# Fitting a nanobody to a DUF924 protein

Our site posed a problem of mixed chemistry: how could one binder cover exposed aromatic and aliphatic side chains while satisfying the arginines, histidines and asparagines around them? The target was a DUF924 domain-containing protein from Euryhalocaulis, and the binder was a nanobody. Every structure and binding outcome here was computed, and none was measured.

The target sequence: MAAISASDLTSIAAFWRSAGPQAWFLSDPVFDAEIAIRFGDRILAAVTALQAGPHLGEDDAEAALGLCILMDQFPRNIYRGLALSWKHDPLALAAARRIVGANRDLEIEGPVRQFFYTPFMHAEDAETQAESVMLYAERLGDENNSRHARAHLNIIEKFGRFPTRNAVLGRALTGAERRWLAEEGYGAELNAA

The starting nanobody: QVQLQESGGGLVQAGGSLRLSCAASERIRRIDFMGWFRQAPGREREFLAQINRNGDDIYYAESVKDRTTISRDNAKNTVYLEMNNLNADDTGIYFCAAGKYDIDSGRFEPDYWGQGTQVTVSS

Here is the predicted structure of the unmutated complex.
Amino acid sequence: MAAISASDLTSIAAFWRSAGPQAWFLSDPVFDAEIAIRFGDRILAAVTALQAGPHLGEDDAEAALGLCILMDQFPRNIYRGLALSWKHDPLALAAARRIVGANRDLEIEGPVRQFFYTPFMHAEDAETQAESVMLYAERLGDENNSRHARAHLNIIEKFGRFPTRNAVLGRALTGAERRWLAEEGYGAELNAA
Amino acid sequence: QVQLQESGGGLVQAGGSLRLSCAASERIRRIDFMGWFRQAPGREREFLAQINRNGDDIYYAESVKDRTTISRDNAKNTVYLEMNNLNADDTGIYFCAAGKYDIDSGRFEPDYWGQGTQVTVSS
Repeated sequence: MAAISASDLTSIAAFWRSAGPQAWFLSDPVFDAEIAIRFGDRILAAVTALQAGPHLGEDDAEAALGLCILMDQFPRNIYRGLALSWKHDPLALAAARRIVGANRDLEIEGPVRQFFYTPFMHAEDAETQAESVMLYAERLGDENNSRHARAHLNIIEKFGRFPTRNAVLGRALTGAERRWLAEEGYGAELNAA
Repeated sequence: QVQLQESGGGLVQAGGSLRLSCAASERIRRIDFMGWFRQAPGREREFLAQINRNGDDIYYAESVKDRTTISRDNAKNTVYLEMNNLNADDTGIYFCAAGKYDIDSGRFEPDYWGQGTQVTVSS
């Protein structure tokens, strides 16, 4: 397995930009397969590099964007419906915190900047969710995306976790979570946010 | 179950315009987005446009964005697709779709489909 390079990361960012918002947010098994074929082995290579200590690509805004996409977005495409979708979320978040702390995210214009912040929004932790809401409001400034961030926070405030992950993670549902899944769901949280 | 019914199809002259409607059952308020797809004979289903529940998050396929508008009327549980400057390549069956945001993947899933409405563009 070849080591992850800055060139790999900038190529991932270019790929994601070219794909655009429909590809980012609409489930498509053909797009998922393309990601798996072209970039599937890059996830483990990046995990290895991040665990060894080097912060490859974090000094360059495009490579930093590619790193966040590779660690946070690509597992959700490749491993849809599996626990592996979320396994590396802590590494994605740690990288995103360093990148945001250096203001590297601010060098990226347009809607793709949001992908520096999705690792925060995906965390099952109330403090991190509060950071997510602040970042979306202050650094992205798009009201629709801010509403999504607030909806995620509302769920974590209610349950401390995302109940939709419980079955895959082998976590027993509470009665409140069961009712929420059956009767309300994300759409209700988004509307209320 | 969510029921989607398209209307407004039919025969249209080249260069003309059409307005399609998709009426949804009252249960669709648990749906995070609605959208339009089309399928020409012998080709795969093609995404055209989508709109979220509040109407403030809209996406268009690049190939049609300059001549297409999606809108919604929440009081009627109805989504509209308006297309201008039609040509023969626009002939096909137009499908309404609806789905939920899958918070675990961060993606919209088109779980429900209408039966479709035929649009035929004549020269």

Each mutant was built on the template, meaning the best nanobody so far. Numbering ran sequentially along each chain, following no antibody scheme.

1. We began in CDR3, with methionine in place of Tyr101, which lay against target His148 and Tyr186. The mutant was expected to fall short of the template in binding. Methionine reached both partners, but three hydrogen bonds elsewhere in the loop gave way to two backbone ones. A flat ring probably suited these aromatic neighbours better than a flexible chain.

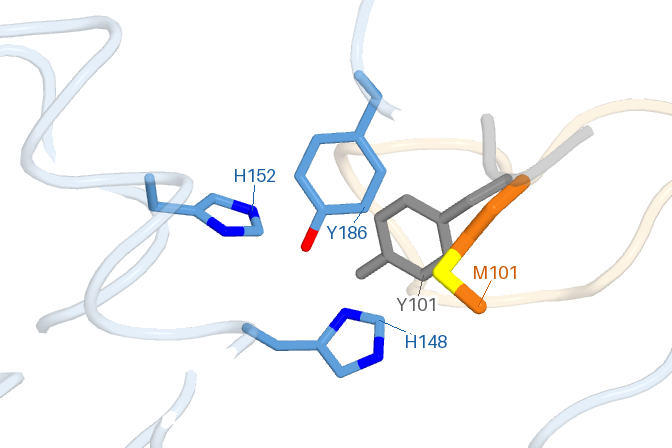
Methionine (orange) in place of Tyr101 (gray), with target His148, His152 and Tyr186 (blue). Here and below, any dashes link polar atoms that lie close in one sampled model; the text follows the consensus of the predictions, so the two can differ.

2. Next came prolines in place of Tyr101 and Ile103, and phenylalanine in place of Gly106. The isoleucine sat among target His152, Phe162, Thr164 and Tyr186; the glycine grazed target Trp24 and Phe25. In the model, this behaved as a compromised binder. Phenylalanine found target Phe25, Met121 and His148, but the prolines gave up His148 and Phe162, perhaps outweighing that gain.

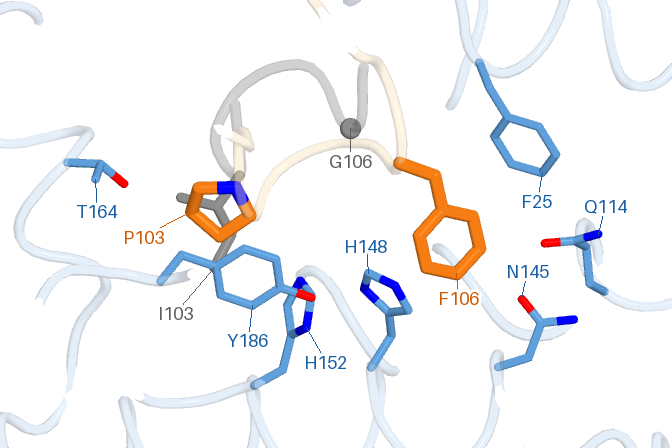
Proline in place of Ile103 and phenylalanine in place of Gly106, with target Phe25, His148, His152 and Tyr186.

3. This mutant had tyrosine in place of Asp104, leucine in place of Phe108 and phenylalanine in place of Pro110. The aspartate engaged target Trp86, Thr164 and Arg165; the other two lay by target Leu26. The binding outlook was likely negative. No reliable complex emerged, so no single mutation could be blamed.

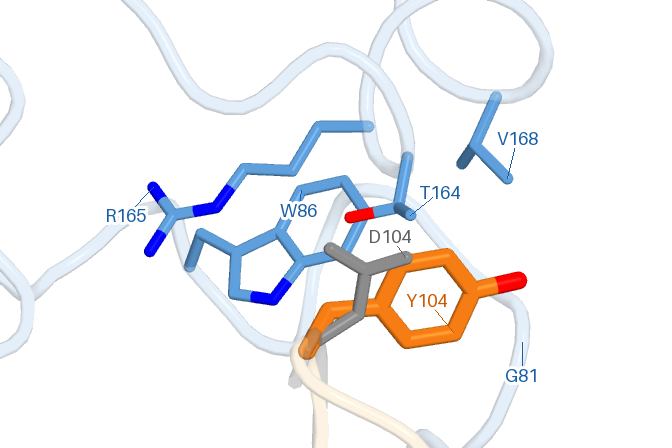
Tyrosine in place of Asp104, with target Trp86, Thr164 and Arg165.

4. In CDR1, asparagine went in place of Asp32, which only brushed target Gly187. This was expected to weaken binding. The nanobody could not be placed with confidence, and so faint an original contact did not explain why.

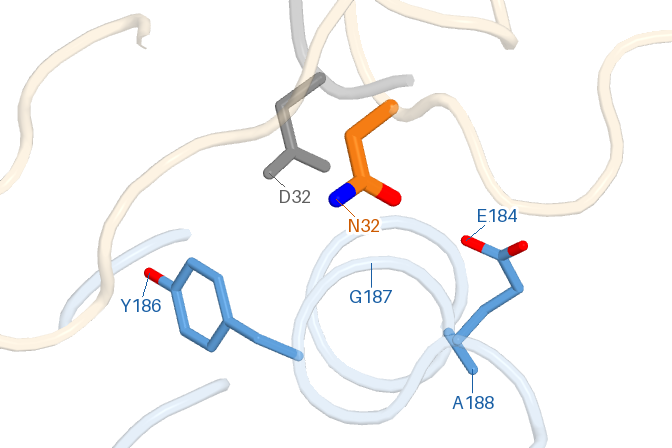
Asparagine in place of Asp32, with target Glu184, Tyr186 and Gly187.

5. The binder's Arg107 lay along target residues 24 to 27 and hydrogen-bonded to Gln73, Asn77 and the Trp24 backbone, though close to the target's like-charged Arg80. Given tyrosine in place of Arg107, the mutant was expected to trail the template. The ring rested on Arg80 but made none of those bonds, which apparently mattered more than relieving the repulsion.

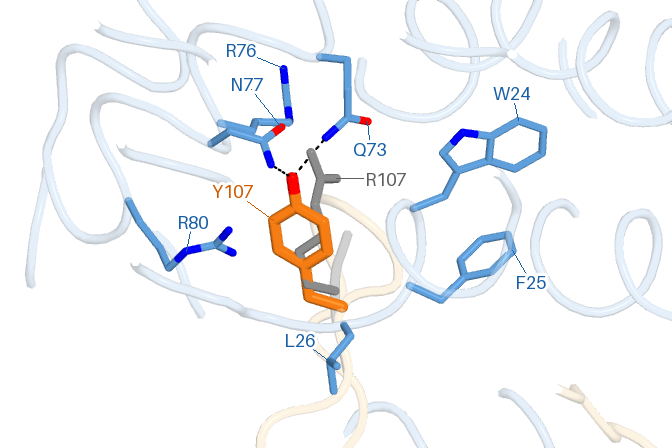
Tyrosine in place of Arg107, with target Trp24, Gln73, Asn77 and Arg80.

6. Then came tyrosine in place of Asp32, tryptophan in place of Tyr101 and tyrosine in place of Pro110. Of the old residues, only Tyr101 made substantial contact, with target His148 and Tyr186. The mutant was modelled as an improved binder and became the template. Trp101 added target Phe25 and Tyr110 settled against target Leu26, while Tyr32 found no steady partner. Broader nonpolar contact plausibly outweighed CDR2's lost bonds to target Asn144 and Arg147, though no mutation could be credited alone.

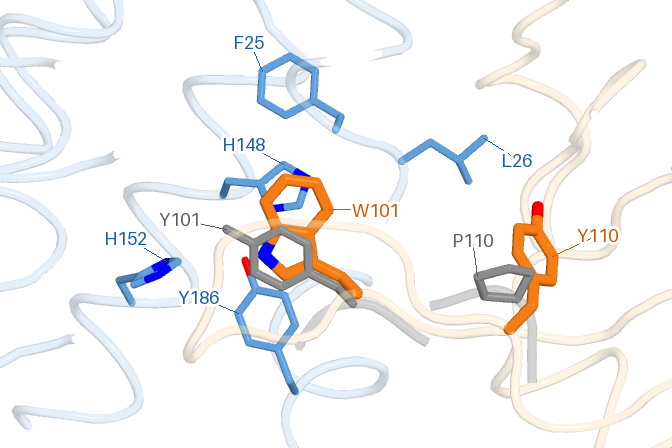
Tryptophan in place of Tyr101 and tyrosine in place of Pro110, with target Phe25, Leu26, His148 and Tyr186.

7. Here we had histidine in place of Trp101, tyrosine in place of Phe108 and leucine in place of Glu109. Both old aromatic residues contacted target Phe25, and the glutamate bonded to target Ser27 and Arg80. The predicted outlook was strongly negative. Tyr108 kept the backbone bonds to target Phe25 and Ser27, but histidine missed Phe25 and leucine lost both polar links, either of which might have hurt.

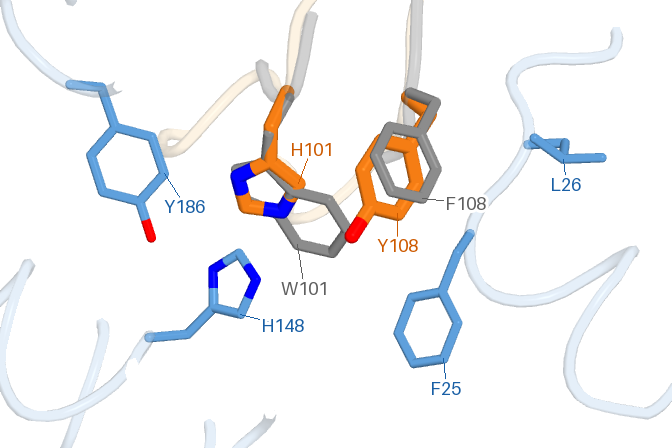
Tyrosine in place of Phe108 and histidine in place of Trp101, with target Phe25, Leu26, His148 and Tyr186.

8. Glutamine went in place of Tyr59, leucine in place of Asp104 and arginine in place of Ser105. The tyrosine bonded to target Gln22 and the aspartate to target Arg76, Trp86 and Thr164, while the serine skimmed target Arg76 and Arg80. These mutations were expected to weaken binding greatly. No dependable structure resulted, but added positive charge beside those arginines was a plausible liability.

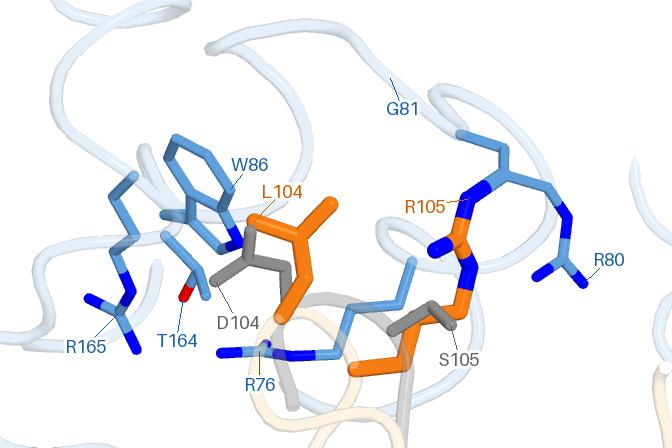
Leucine in place of Asp104 and arginine in place of Ser105, with target Arg76, Arg80, Trp86 and Thr164.

9. The next mutant carried threonine in place of Asp57, glutamate in place of Ser105 and tyrosine in place of Arg107. The first two old residues hardly met the target; the arginine leaned on its Phe25 and Ser27. Binding was expected to fall far short of the template's. The pose was too uncertain to explain this, although the tyrosine had already fared poorly alone.

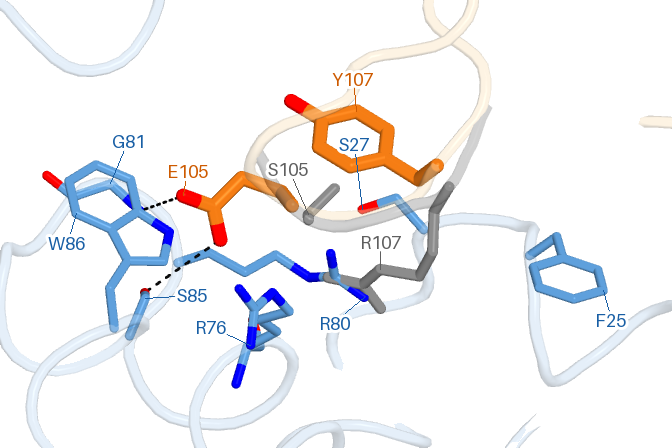
Tyrosine in place of Arg107 and glutamate in place of Ser105, with target Phe25, Ser27, Arg76 and Arg80.

10. In CDR2, proline went in place of Asn54, which just reached target Asn191. In the model, this behaved as an improved binder, and it became the template. Proline lay against target Arg147, binder Asp56 regained its salt bridge to that arginine, and binder Asn52 and Asp57 hydrogen-bonded to target Asn144. The ring may have stiffened the loop in a shape that aligned these groups.

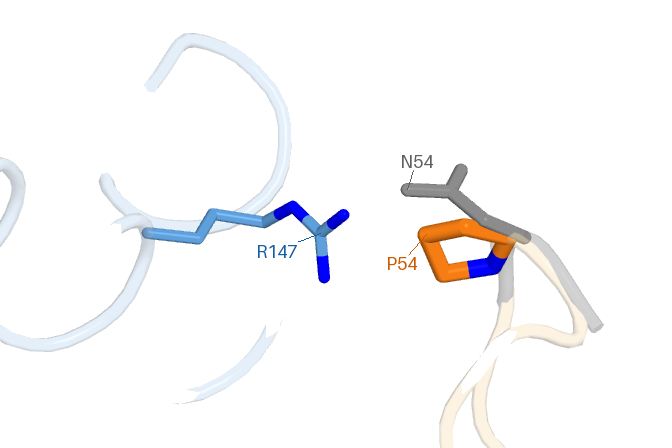
Proline in place of Asn54, with target Arg147 and the old binder laid onto the new pose.

11. Then came lysine in place of Asn52, asparagine in place of Tyr59 and serine in place of Phe108. The old side chains met target Asn144, Pro21 and Phe25, respectively. The computed outlook was strongly negative. Lys52 and Asn59 found no steady partners, and CDR2's bonds to target Asn144 and Arg147 vanished. Serine preserved the backbone pairing, suggesting that this alone was insufficient.

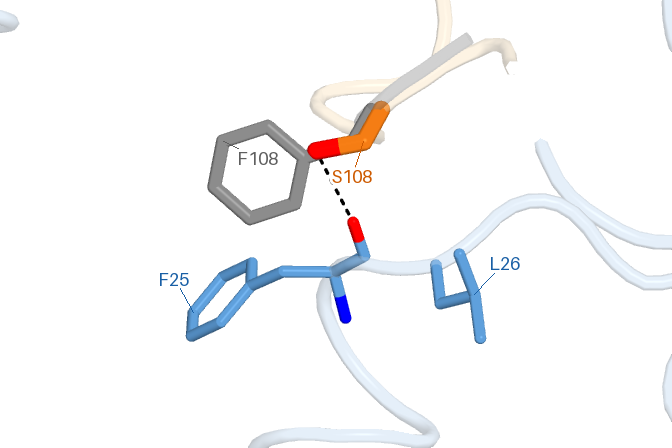
Serine in place of Phe108, with target Phe25 and Leu26.

12. Glutamate went in place of Ile103, which still nestled among target His152, Phe162, Thr164 and Tyr186. This was expected to weaken binding. The new residue hydrogen-bonded to Thr164 and, through its backbone, to His152, but kept close packing only with Tyr186. Polar bonds seemingly could not repay the lost nonpolar contact.

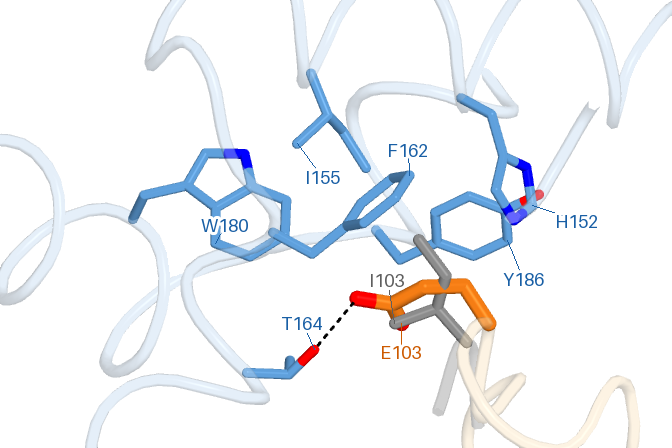
Glutamate in place of Ile103, with target His152, Phe162, Thr164 and Tyr186.

13. Aspartate in place of Ile103, in that same pocket, came with arginine in place of Phe108 and histidine in place of Tyr110, whose rings had covered target Phe25 and Leu26. The mutant was expected to fall short of the template. The pose shifted, Asp103 missed target Phe162, and the other two largely disengaged, consistent with a preference for nonpolar partners there.

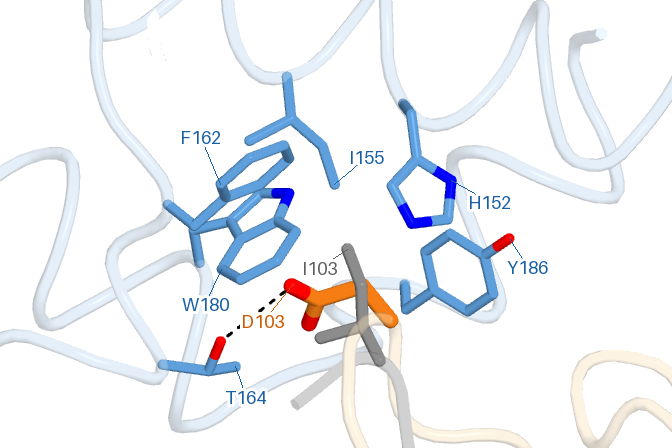
Aspartate in place of Ile103, with target His152, Phe162, Thr164 and Tyr186.

14. Back in CDR1, valine went in place of Phe33, which had no lasting target contact. The mutant was modelled as an improved binder and became the template. Valine had no steady partner either, though binder Tyr59 now reached target Leu26. The contacts explained little, and the effect was presumably indirect.

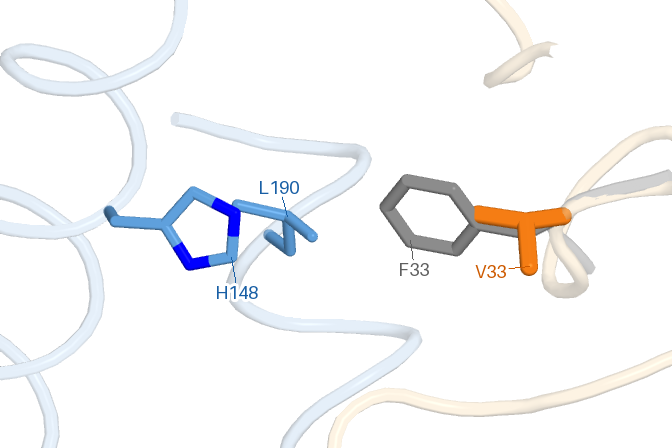
Valine in place of Phe33, with target His148 and Leu190.

15. Next was tryptophan in place of Phe108, which rested on target Phe25 and paired its backbone with Phe25 and Ser27. The binding outlook was likely neutral, and the template stayed. Tryptophan kept those contacts and added target His148, perhaps offset by CDR1's lost contacts with target Glu184 and Gly187.

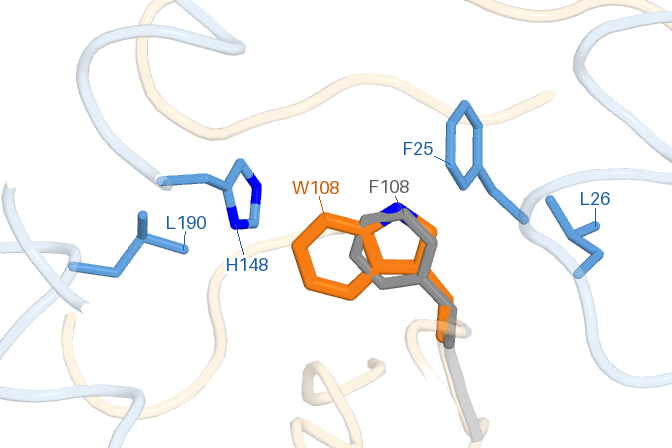
Tryptophan in place of Phe108, with target Phe25, Leu26 and His148.

16. Proline in place of Ile103 now came alone, at the pocket formed by target His152, Phe162, Thr164 and Tyr186. It was expected to weaken binding. Proline gained a backbone bond to His152 but lay against only Tyr186, probably being too compact to fill the space.

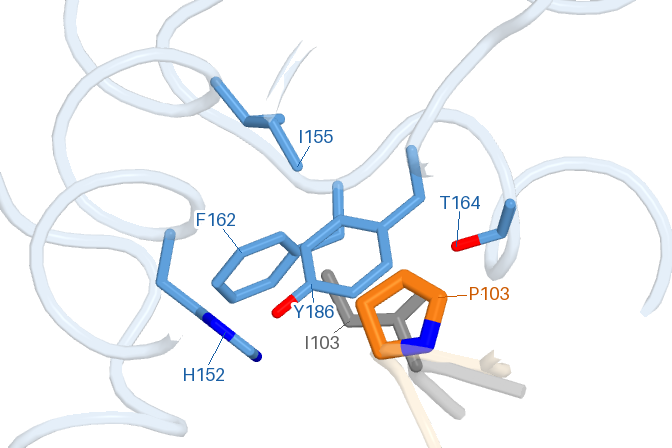
Proline in place of Ile103, with target His152, Phe162, Thr164 and Tyr186.

17. This mutant had lysine in place of Arg30 and glutamines in place of Asn52 and Glu109. On the target, the arginine grazed Asn191, the asparagine bonded to Asn144, and the glutamate to Ser27 and Arg80. It was expected to trail the template. Lysine still grazed Asn191 and the Ser27 bond survived, but Gln52 lost its partner and Gln109 could form no salt bridge; either might have been responsible.

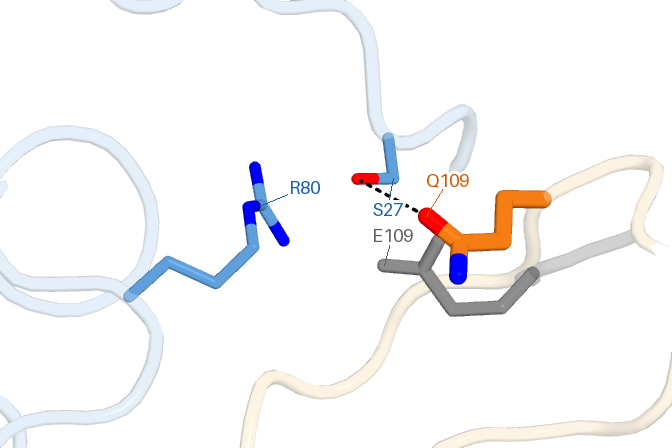
Glutamine in place of Glu109, with target Ser27 and Arg80.

18. Aspartate went in place of Gly106, which lightly touched target Trp24 and Phe25. In the model, the mutant behaved as an equivalent binder, so the template stayed. Aspartate hydrogen-bonded to target His122 and His152, but contacts elsewhere were both gained and lost, and stripping water from its charge may have cancelled any benefit.

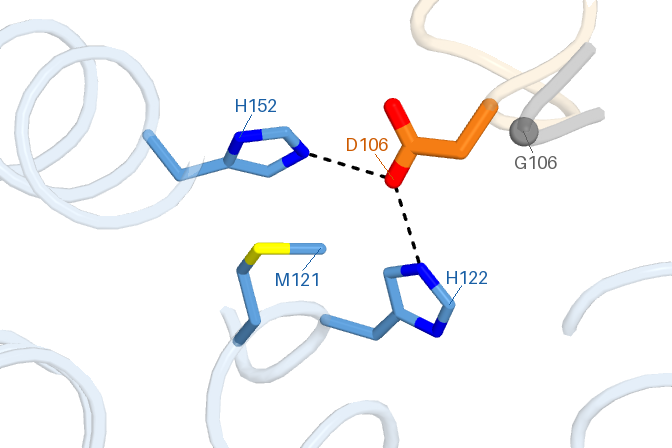
Aspartate in place of Gly106, with target Met121, His122 and His152.

The best design was therefore mutant 14, predicted to bind far better than the start, with a confidently modelled interface. It carried tyrosines in place of Asp32 and Pro110, valine in place of Phe33, proline in place of Asn54 and tryptophan in place of Tyr101.

Its sequence: QVQLQESGGGLVQAGGSLRLSCAASERIRRIYVMGWFRQAPGREREFLAQINRPGDDIYYAESVKDRTTISRDNAKNTVYLEMNNLNADDTGIYFCAAGKWDIDSGRFEYDYWGQGTQVTVSS

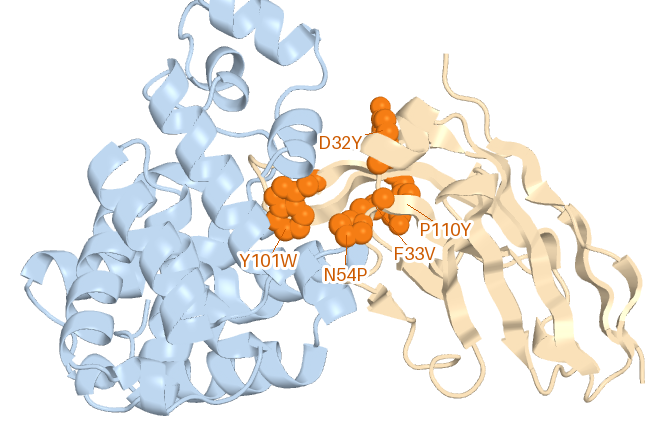
The whole final complex, with the target pale blue, the binder pale orange and the mutated side chains as orange spheres.

So what did this target want? In CDR3, the predictions favored a large aromatic at 101 against target Phe25, His148 and Tyr186, and a branched nonpolar isoleucine at 103 reaching target Phe162. Phenylalanine or tryptophan served at 108, where the two backbones paired. Around these, they favored keeping binder Asp104 by target Trp86 and Thr164, binder Arg107 by target Phe25, and binder Glu109 opposite target Arg80. In CDR2, they favored proline at 54 and tyrosine at 59, with asparagine and aspartates facing target Asn144 and Arg147; in CDR1, valine over phenylalanine at 33.

The predictions argued against methionine at 101, acids or proline at 103, tyrosine at 107 and, less certainly, polar side chains at 108 or loss of the acids at 104 and 109. New hydrogen bonds did not appear to make up for lost nonpolar packing.